# Designing a minibinder against an Aureimonas helix-turn-helix protein

A leucine stands near the start of a short helix, its greasy side chain surrounded by charged and polar neighbours. It marks our site on the target, an HTH cro/C1-type domain-containing protein from Aureimonas, and a helical minibinder of 94 residues is modelled against it. Every structure here is computed, and every verdict on binding comes from a prediction of the interface, with nothing measured.

Target sequence: MMDGEEVYRARLAACLAAAEAASLPQVREKHLTAAKSWQALLDATMERKANVVALQHAASAKVPARDETMSETEFEIPDPVVDAIEEGTPAVKAFRQSSGQSQHDVAAEAGMTDERLAAIEQGSTPRNLELAVLSDVLDVPVDLLVDE

Starting binder: SSIAGIVQGLKELFLNHPDPSVAKKVFVSTLFEIPAKEMEEFYEEMSVVLDEIRARVRRDPKKYPNPEELLKVVDYAQAILHIGYPEAEEELAQ

Co-folded model of the target and the binder:
Amino acid sequence: MMDGEEVYRARLAACLAAAEAASLPQVREKHLTAAKSWQALLDATMERKANVVALQHAASAKVPARDETMSETEFEIPDPVVDAIEEGTPAVKAFRQSSGQSQHDVAAEAGMTDERLAAIEQGSTPRNLELAVLSDVLDVPVDLLVDE
Amino acid sequence: SSIAGIVQGLKELFLNHPDPSVAKKVFVSTLFEIPAKEMEEFYEEMSVVLDEIRARVRRDPKKYPNPEELLKVVDYAQAILHIGYPEAEEELAQ
């Protein structure tokens, strides 16, 4: 399972490579600007992971600190979500149901139509933009919303 | 509807609405409605506006009810804008 940090790093690198290969300055500028957006998402991801590590450290103050890694950040998937995904439920649907939010409320918060969210929950492939906004709305790492 | 009018409306919402989450929701909904052929213009103009808003808030945070949250929303808006622009460019290329 690829986490969102790895995805964002790969896309950042692709944008920088495209900028270096571009012969026209206007094209180069557009790729560099796209690189800034992936860097911003990477920075936000790294900040969120750092906050989780800090909370885990505080929560484990009474537990022996056999900390093998400082950067370990794990989102724990609720058992009902695991069960639903194993039964073939699309990940967006499984996490939305686990959050207790309706399709209408999630679609409204994510800025997409009810029909589009319903299509995603029936197996339509979400766009990267849709994954990013759904990750924010559901508070779930983006890589967990991607189906195989 | 001109992109300039949409961008001006979003700028006023970011600067004047006391709750940054409202500006965030309207921005995201608006971005999903921008046609692919108009996305480059929206991206260019909105990027300038978002930079201006960030600069204003950093210069005078007391003018804004929740400046820390507003800055987070501006950064989020800029990040999702950068995702939407390459996707629109890819769509036009087929």
């Amino acid at each position: 399972m690829m986490d969102g940090e790895e995805v964002y790093r790969a896309r950042l690198a692709a944008c920088l490579a495209a900028a270096e290969a571009a012969s026209l300055p206007q094209v180069r500028e557009k790729h560099l600007t796209a690189a800034k957006s992936w860097q911003a998402l990477l920075d936000a991801t790294m900040e969120r992971k750092a906050n989780v590590v800090a909370l885990q450290h505080a929560a484990s103050a009474k537990v022996p600190a056999r900390d093998e890694t400082m950067s370990e950040t794990e989102f724990e998937i609720p058992d009902p979500v695991v069960d639903a995904i194993e039964e073939g439920t699309p990940a967006v649907k499984a996490f939305r149901q686990s959050s207790g939010q309706s399709q209408h409320d999630v679609a409204a918060e994510a800025g997409m139509t009810d029909e589009r969210l319903a299509a995603i929950e029936q197996g339509s492939t979400p766009r990267n933009l849709e994954l990013a906004v759904l990750s924010d709305v559901l508070d779930v790492p983006v890589d967990l919303l991607v189906d195989e | 509807s001109s992109i300039a009018g949409i961008v001006q409306g979003l700028k006023e919402l970011f600067l004047n609405h006391p709750d940054p989450s409202v500006a965030k929701k309207v921005f995201v909904s608006t971005l999903f409605e921008i046609p692919a052929k108009e996305m480059e213009e929206f991206y260019e103009e909105m990027s300038v506006v978002l930079d201006e808003i960030r600069a204003r808030v950093r210069r005078d945070p007391k003018k804004y009810p929740n400046p820390e949250e507003l800055l987070k929303v501006v950064d989020y808006a800029q990040a999702i804008l950068h995702i939407g622009y390459p996707e629109a460019e890819e769509e036009l290329a087929q």

That leucine is the target's Leu129. The binder meets it with Leu31 and Phe32 from helix 2, and with Ile83 and Glu87 from helix 4. Nearby, the binder's Lys24, Lys25 and Glu87 form salt bridges with the target's Asp136, Glu109 and Arg127, respectively.

Each step makes one mutation in the binder and is compared with the current lead, the best design so far.

## The Leu129 patch and its surroundings

Step 1. The binder's Phe32 lies against the target's Gly111, Leu129, Glu130 and Val133. What happens when F32Y adds a hydroxyl to its ring?

Prediction: binding is greatly reduced, and the starting design remains the current lead. The variant has no reliable placement on the target. A hydroxyl gives up water when it enters an interface, and in this arrangement it may find no partner to repay that cost.

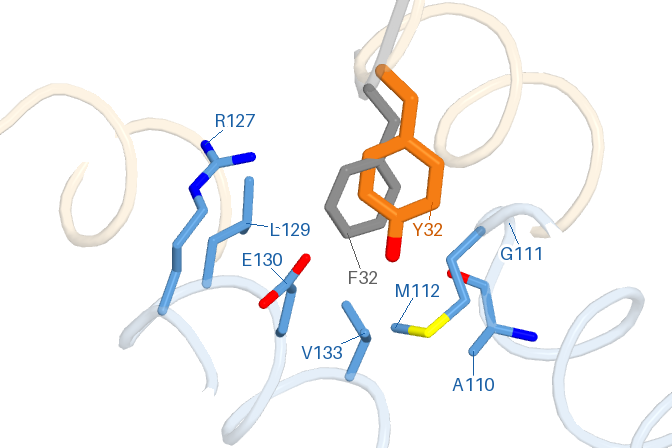
F32Y overlaid on the earlier pose, with the old side chain gray, the new one orange and target residues, including Ala110, Gly111 and Leu129, blue. These views use one predicted model apiece and draw its polar contacts as dashes; the text goes by what most predictions agree on, which may be fewer bonds.

Step 2. The binder's Glu87 pairs with the target's Arg127, and it also touches Asn128 and Leu129 and hydrogen-bonds to their backbone. How does E87D, with the same charge on a shorter side chain, compare?

Prediction: the modelled interaction gets weaker, and its geometry becomes uncertain. Aspartate is one methylene shorter, perhaps too short to reach both the arginine and the backbone.

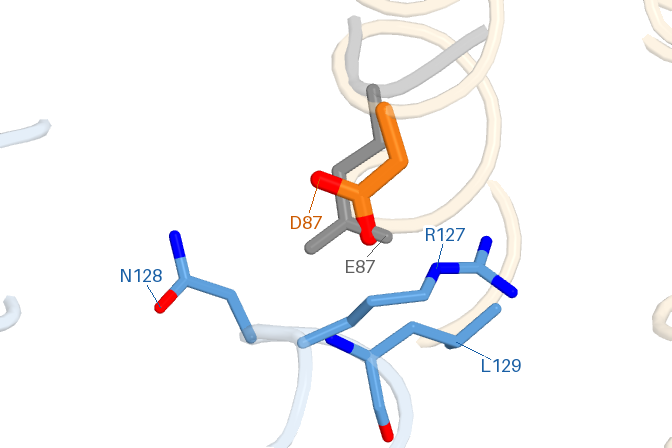
E87D overlaid on the earlier pose, beside the target's Arg127, Asn128 and Leu129.

Step 3. Tyr85, on binder helix 4, makes no lasting contact with the target. What follows when Y85F removes its hydroxyl?

Prediction: the mutation is computed to be strongly unfavorable, leaving no dependable model of the complex. The contacts do not explain this, though an effect on the binder's own packing is possible.

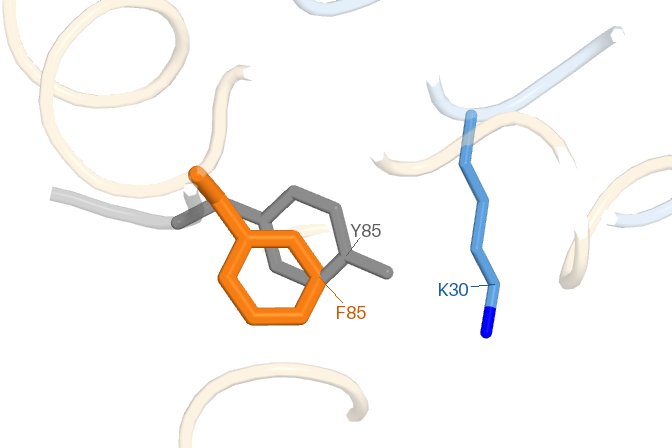
Y85F overlaid on the earlier pose, with the target's Lys30.

Step 4. Lys24, on binder helix 2, forms a salt bridge with the target's Asp136. How does K24R fare in that role?

Prediction: binding is reduced, and the binder's position is left in doubt. The charge is retained, so the difficulty may lie in arginine's longer reach and broad, flat tip.

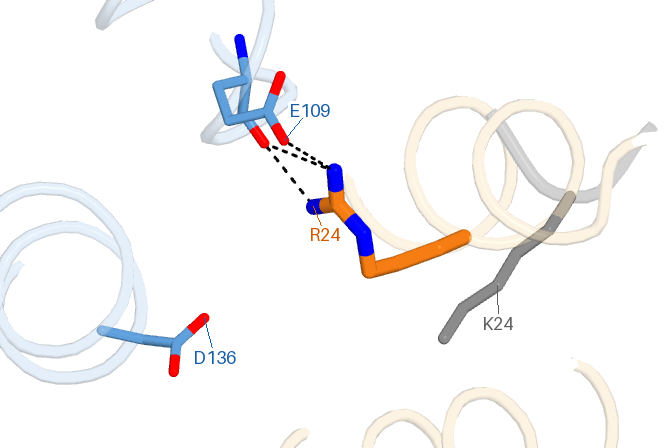
K24R with the target's Glu109 and Asp136.

Step 5. The binder's Ile83 rests on the target's Asn128 and Leu129. What does I83Y do by putting an aromatic ring there?

Prediction: the modelled interaction becomes much weaker, with no convincing docking arrangement. Tyrosine is longer and flatter than isoleucine and may not fit the same space.

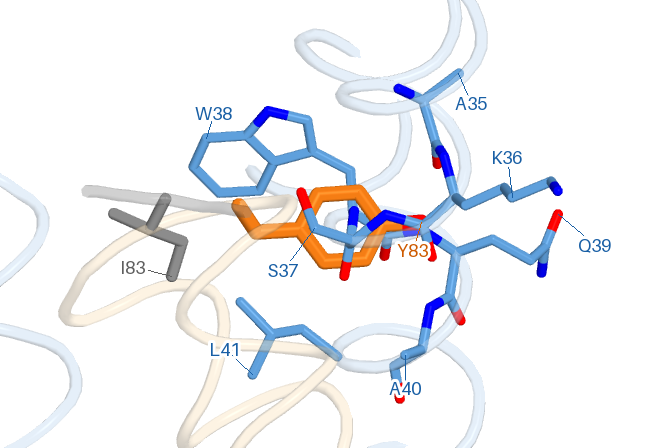
I83Y overlaid on the earlier pose, with target residues Ala35 through Leu41.

Step 6. Return to the binder's Glu87, which holds the target's Arg127 and the backbone of Asn128 and Leu129. What comes of reversing its charge with E87K?

Prediction: binding is sharply reduced, and no trustworthy complex emerges. Lysine would be expected to repel Arg127, and it cannot accept hydrogen bonds from the backbone amides exposed at the start of a helix. Together with E87D, this suggests that both charge and length matter.

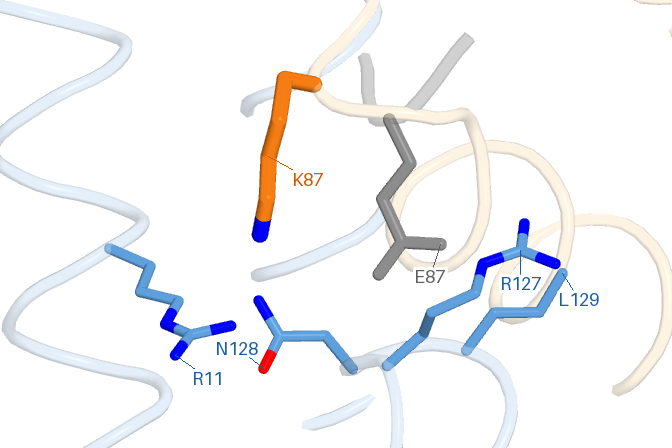
E87K overlaid on the earlier pose, with the target's Arg11, Arg127, Asn128 and Leu129.

Step 7. I83F again replaces the binder's isoleucine against the target's Asn128 and Leu129, this time with a ring that has no hydroxyl. How does it compare with the current lead?

Prediction: this is computed to be highly unfavorable, and the binder finds no settled position. Since phenylalanine and tyrosine both lose ground, the ring's shape is a likelier cause than the hydroxyl.

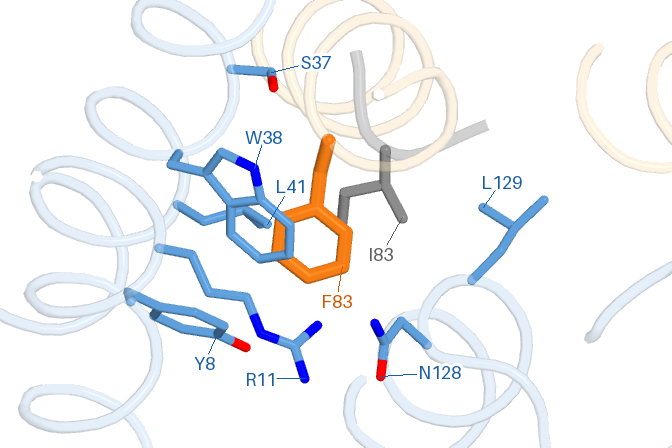
I83F overlaid on the earlier pose, with target residues including Trp38, Leu41, Asn128 and Leu129.

Step 8. The binder's Phe32 covers the target's Gly111, Leu129, Glu130 and Val133. What is the effect of enlarging its ring system with F32W?

Prediction: the modelled interaction gets far weaker, and its structure is unreliable. The double ring of tryptophan may be too wide for the space between the Gly111 loop and the Leu129 helix.

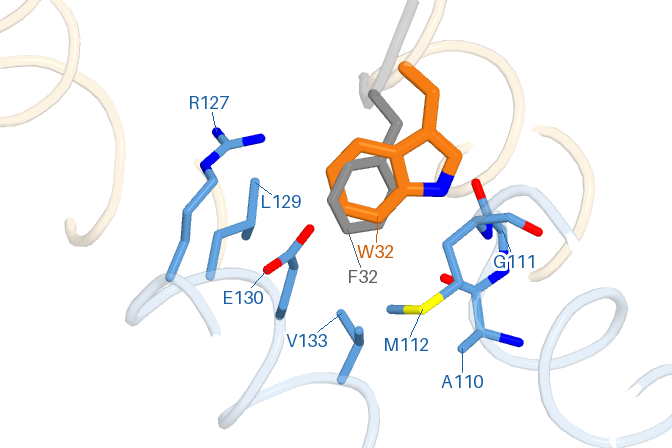
F32W overlaid on the earlier pose, with target residues including Gly111, Leu129, Glu130 and Val133.

## The Asp136 edge

Step 9. Tyr76, on binder helix 4, leans against the target's Asp136. What happens when Y76F keeps the ring and drops the hydroxyl?

Prediction: binding is greatly reduced, with no credible pose to inspect. The original contact shows no hydrogen bond, but a polar ring tip may still suit a charged neighbour better than bare hydrocarbon does.

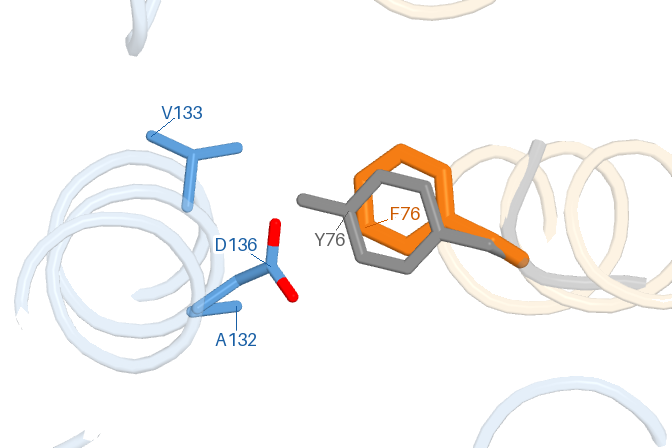
Y76F overlaid on the earlier pose, near the target's Ala132, Val133 and Asp136.

Step 10. Y76H exchanges the same tyrosine, with its contact to the target's Asp136, for a smaller polar ring. Where does that leave the design?

Prediction: the mutation is computed to be very unfavorable, and the docking is again uncertain. Polarity alone seems insufficient. Position 76 may need tyrosine's combination of length, ring surface and hydroxyl.

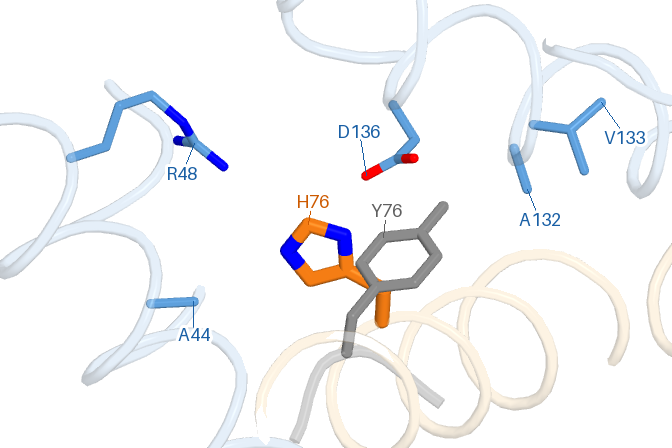
Y76H with target residues including Arg48, Val133 and Asp136.

## Binder positions outside the contact surface

Step 11. Glu40, on binder helix 3, has no persistent partner on the target. What does shortening it with E40D do?

Prediction: the modelled interaction weakens greatly, and the complex is poorly defined. No lost contact accounts for this. Aspartate is less suited to helices than glutamate, which could disturb the binder itself.

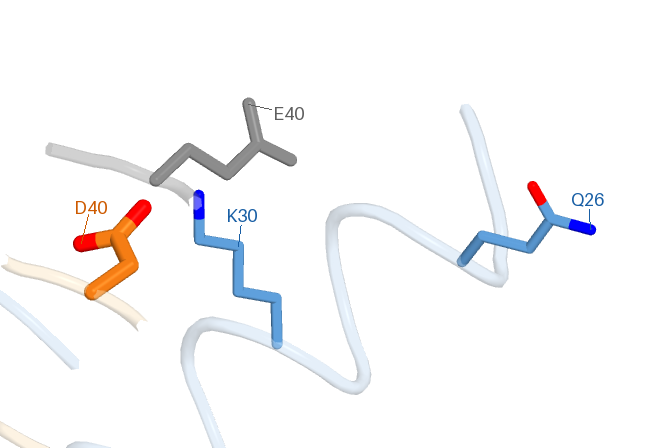
E40D with the target's Gln26 and Lys30.

Step 12. Pro86 sits on binder helix 4, just before Glu87, and has no regular contact with the target. How does P86K fare?

Prediction: binding is improved, and this variant becomes the current lead. Lys86 makes no steady contact either, but the binder shifts on the target. Glu87 stops packing against the target's Asn128, Ile83 now touches only Leu129, and Phe32 also reaches Met112. Proline constrains the backbone and lacks an amide hydrogen, so replacing it may let helix 4 settle differently. Any benefit appears to be indirect.

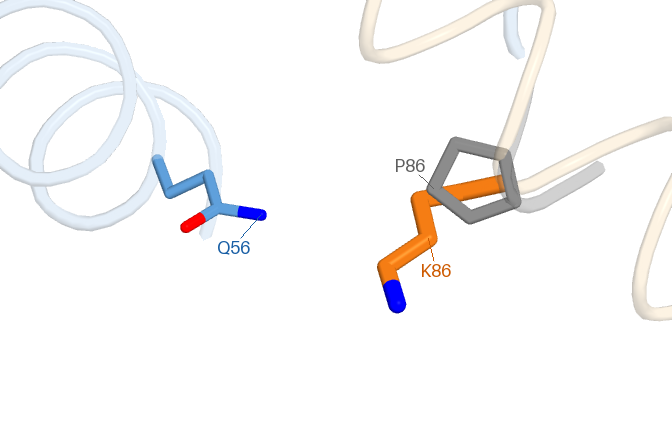
P86K with the old binder overlaid on the new pose, and the target's Gln56.

## Around Leu129 and the Gly111 loop

Step 13. In the current lead, which now carries P86K, Leu31 of helix 2 touches the target's Leu129. What results from L31Y?

Prediction: binding is much reduced, and the binder cannot be placed with confidence. Two leucines make a compact nonpolar contact, which a larger ring with a polar tip probably disrupts.

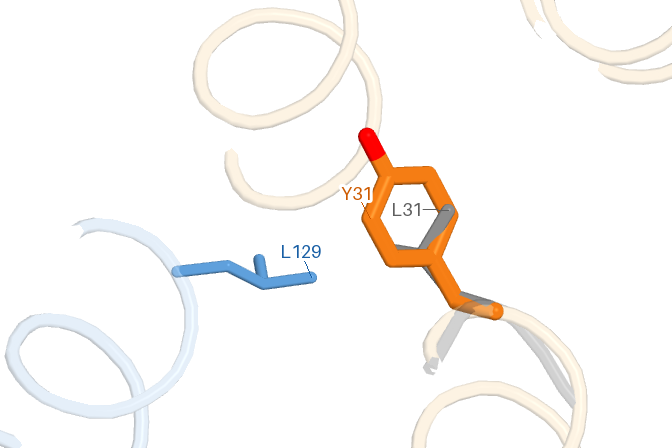
L31Y overlaid on the earlier pose, beside the target's Leu129.

Step 14. The binder's Phe32 now contacts the target's Gly111, Met112, Leu129, Glu130 and Val133. What does F32Y do in this background?

Prediction: the modelled interaction gets much stronger, and the current lead now carries both P86K and F32Y. Tyr32 hydrogen-bonds to the backbone of the target's Ala110 and makes a backbone hydrogen bond with Arg127. It keeps the contacts with Gly111, Met112, Leu129 and Glu130, while giving up Val133.

The same mutation is computed to be strongly unfavorable in step 1, and the two backgrounds differ only at position 86. A plausible reading is that the shifted pose brings a backbone partner within reach of the hydroxyl.

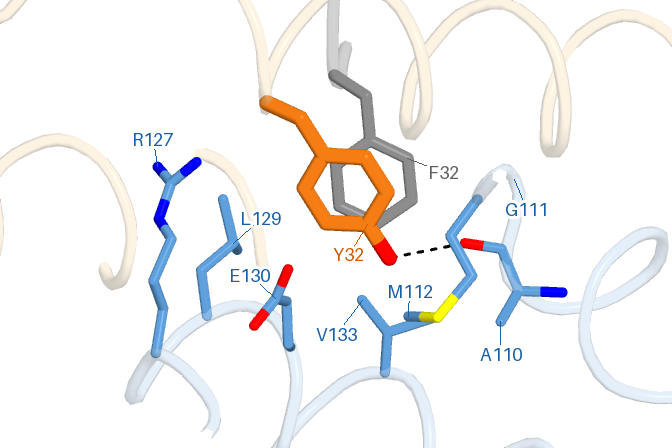
F32Y among target residues including Ala110, Gly111, Met112, Arg127 and Leu129.

Step 15. The binder's Ile83 rests on the target's Leu129. What happens when I83K puts a flexible, charged side chain in its place?

Prediction: the mutation is computed to be strongly unfavorable, so the current lead stands. The binder adopts a different pose, in which Lys83 touches the target's Ala132 instead of Leu129. As with the two aromatic replacements, the likely problem is the loss of isoleucine's compact, nonpolar fit.

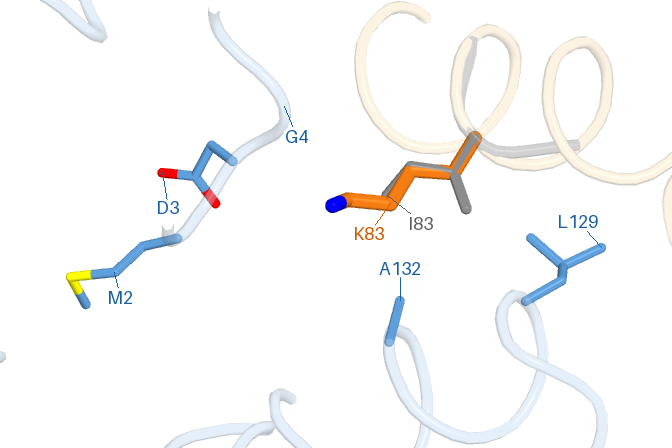
I83K with the old binder overlaid on the new pose, and target residues including Leu129 and Ala132.

Step 16. Lys25, on binder helix 2, lies against the target's Glu109 and forms a salt bridge with it. How does K25R compare?

Prediction: binding is essentially unchanged, and the current lead keeps its lysine. The pose shifts, but Arg25 preserves both the packing and the salt bridge with Glu109. This position seems to accommodate either positive side chain.

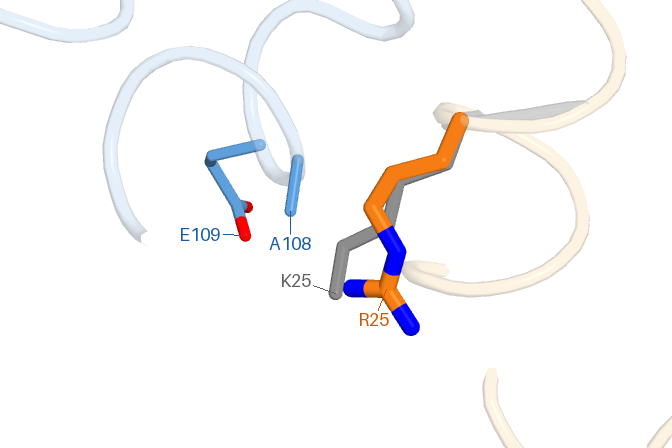
K25R with the old binder overlaid on the new pose, and the target's Ala108 and Glu109.

## The assembled interface

The best design is the one from step 14, carrying P86K and F32Y. Its predicted binding is greatly improved over the start, and its interface is modelled with confidence.

Final binder: SSIAGIVQGLKELFLNHPDPSVAKKVFVSTLYEIPAKEMEEFYEEMSVVLDEIRARVRRDPKKYPNPEELLKVVDYAQAILHIGYKEAEEELAQ

Several unmutated binder residues have new partners. Ser29 touches the target's Gly111, and Ile80 touches Val133. On another target helix, Arg48 forms a salt bridge with the binder's Asp51 and meets Ser47 and Gln78, while Val52 and Leu55 receive the binder's His82 and Ala79, respectively. No step tests these contacts individually.

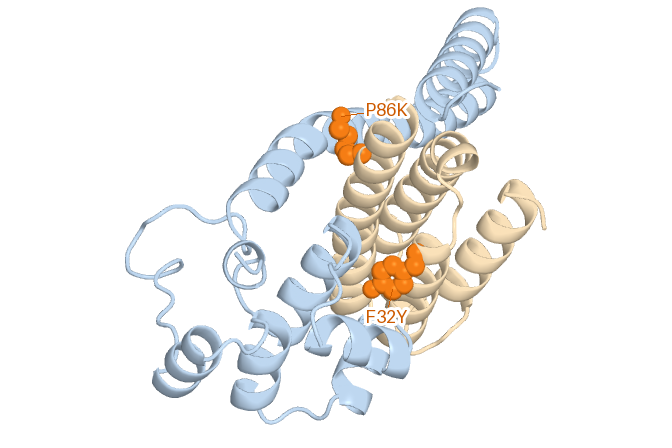
The whole final complex, with the target pale blue, the binder pale orange and the mutated side chains, Tyr32 and Lys86, as orange spheres.

## What this target wants from a binder

The predictions favor compact, nonpolar side chains against the target's Leu129, supplied by the binder's Leu31 and Ile83. They favor glutamate at binder position 87, long enough to reach both the target's Arg127 and the backbone of Asn128 and Leu129. At position 32 they favor tyrosine, bonded to the backbone of the target's Ala110, but only with lysine replacing proline at position 86.

At the edges, the models prefer the binder's Lys24 and Tyr76 beside the target's Asp136, and accept lysine or arginine at position 25 opposite Glu109.

They argue against tyrosine at binder position 31, a ring or lysine at 83, and a shorter or positive side chain at 87. In the starting background they also disfavor tryptophan at 32 and even the conservative Y85F and E40D, so a position without target contacts should not be assumed free to change.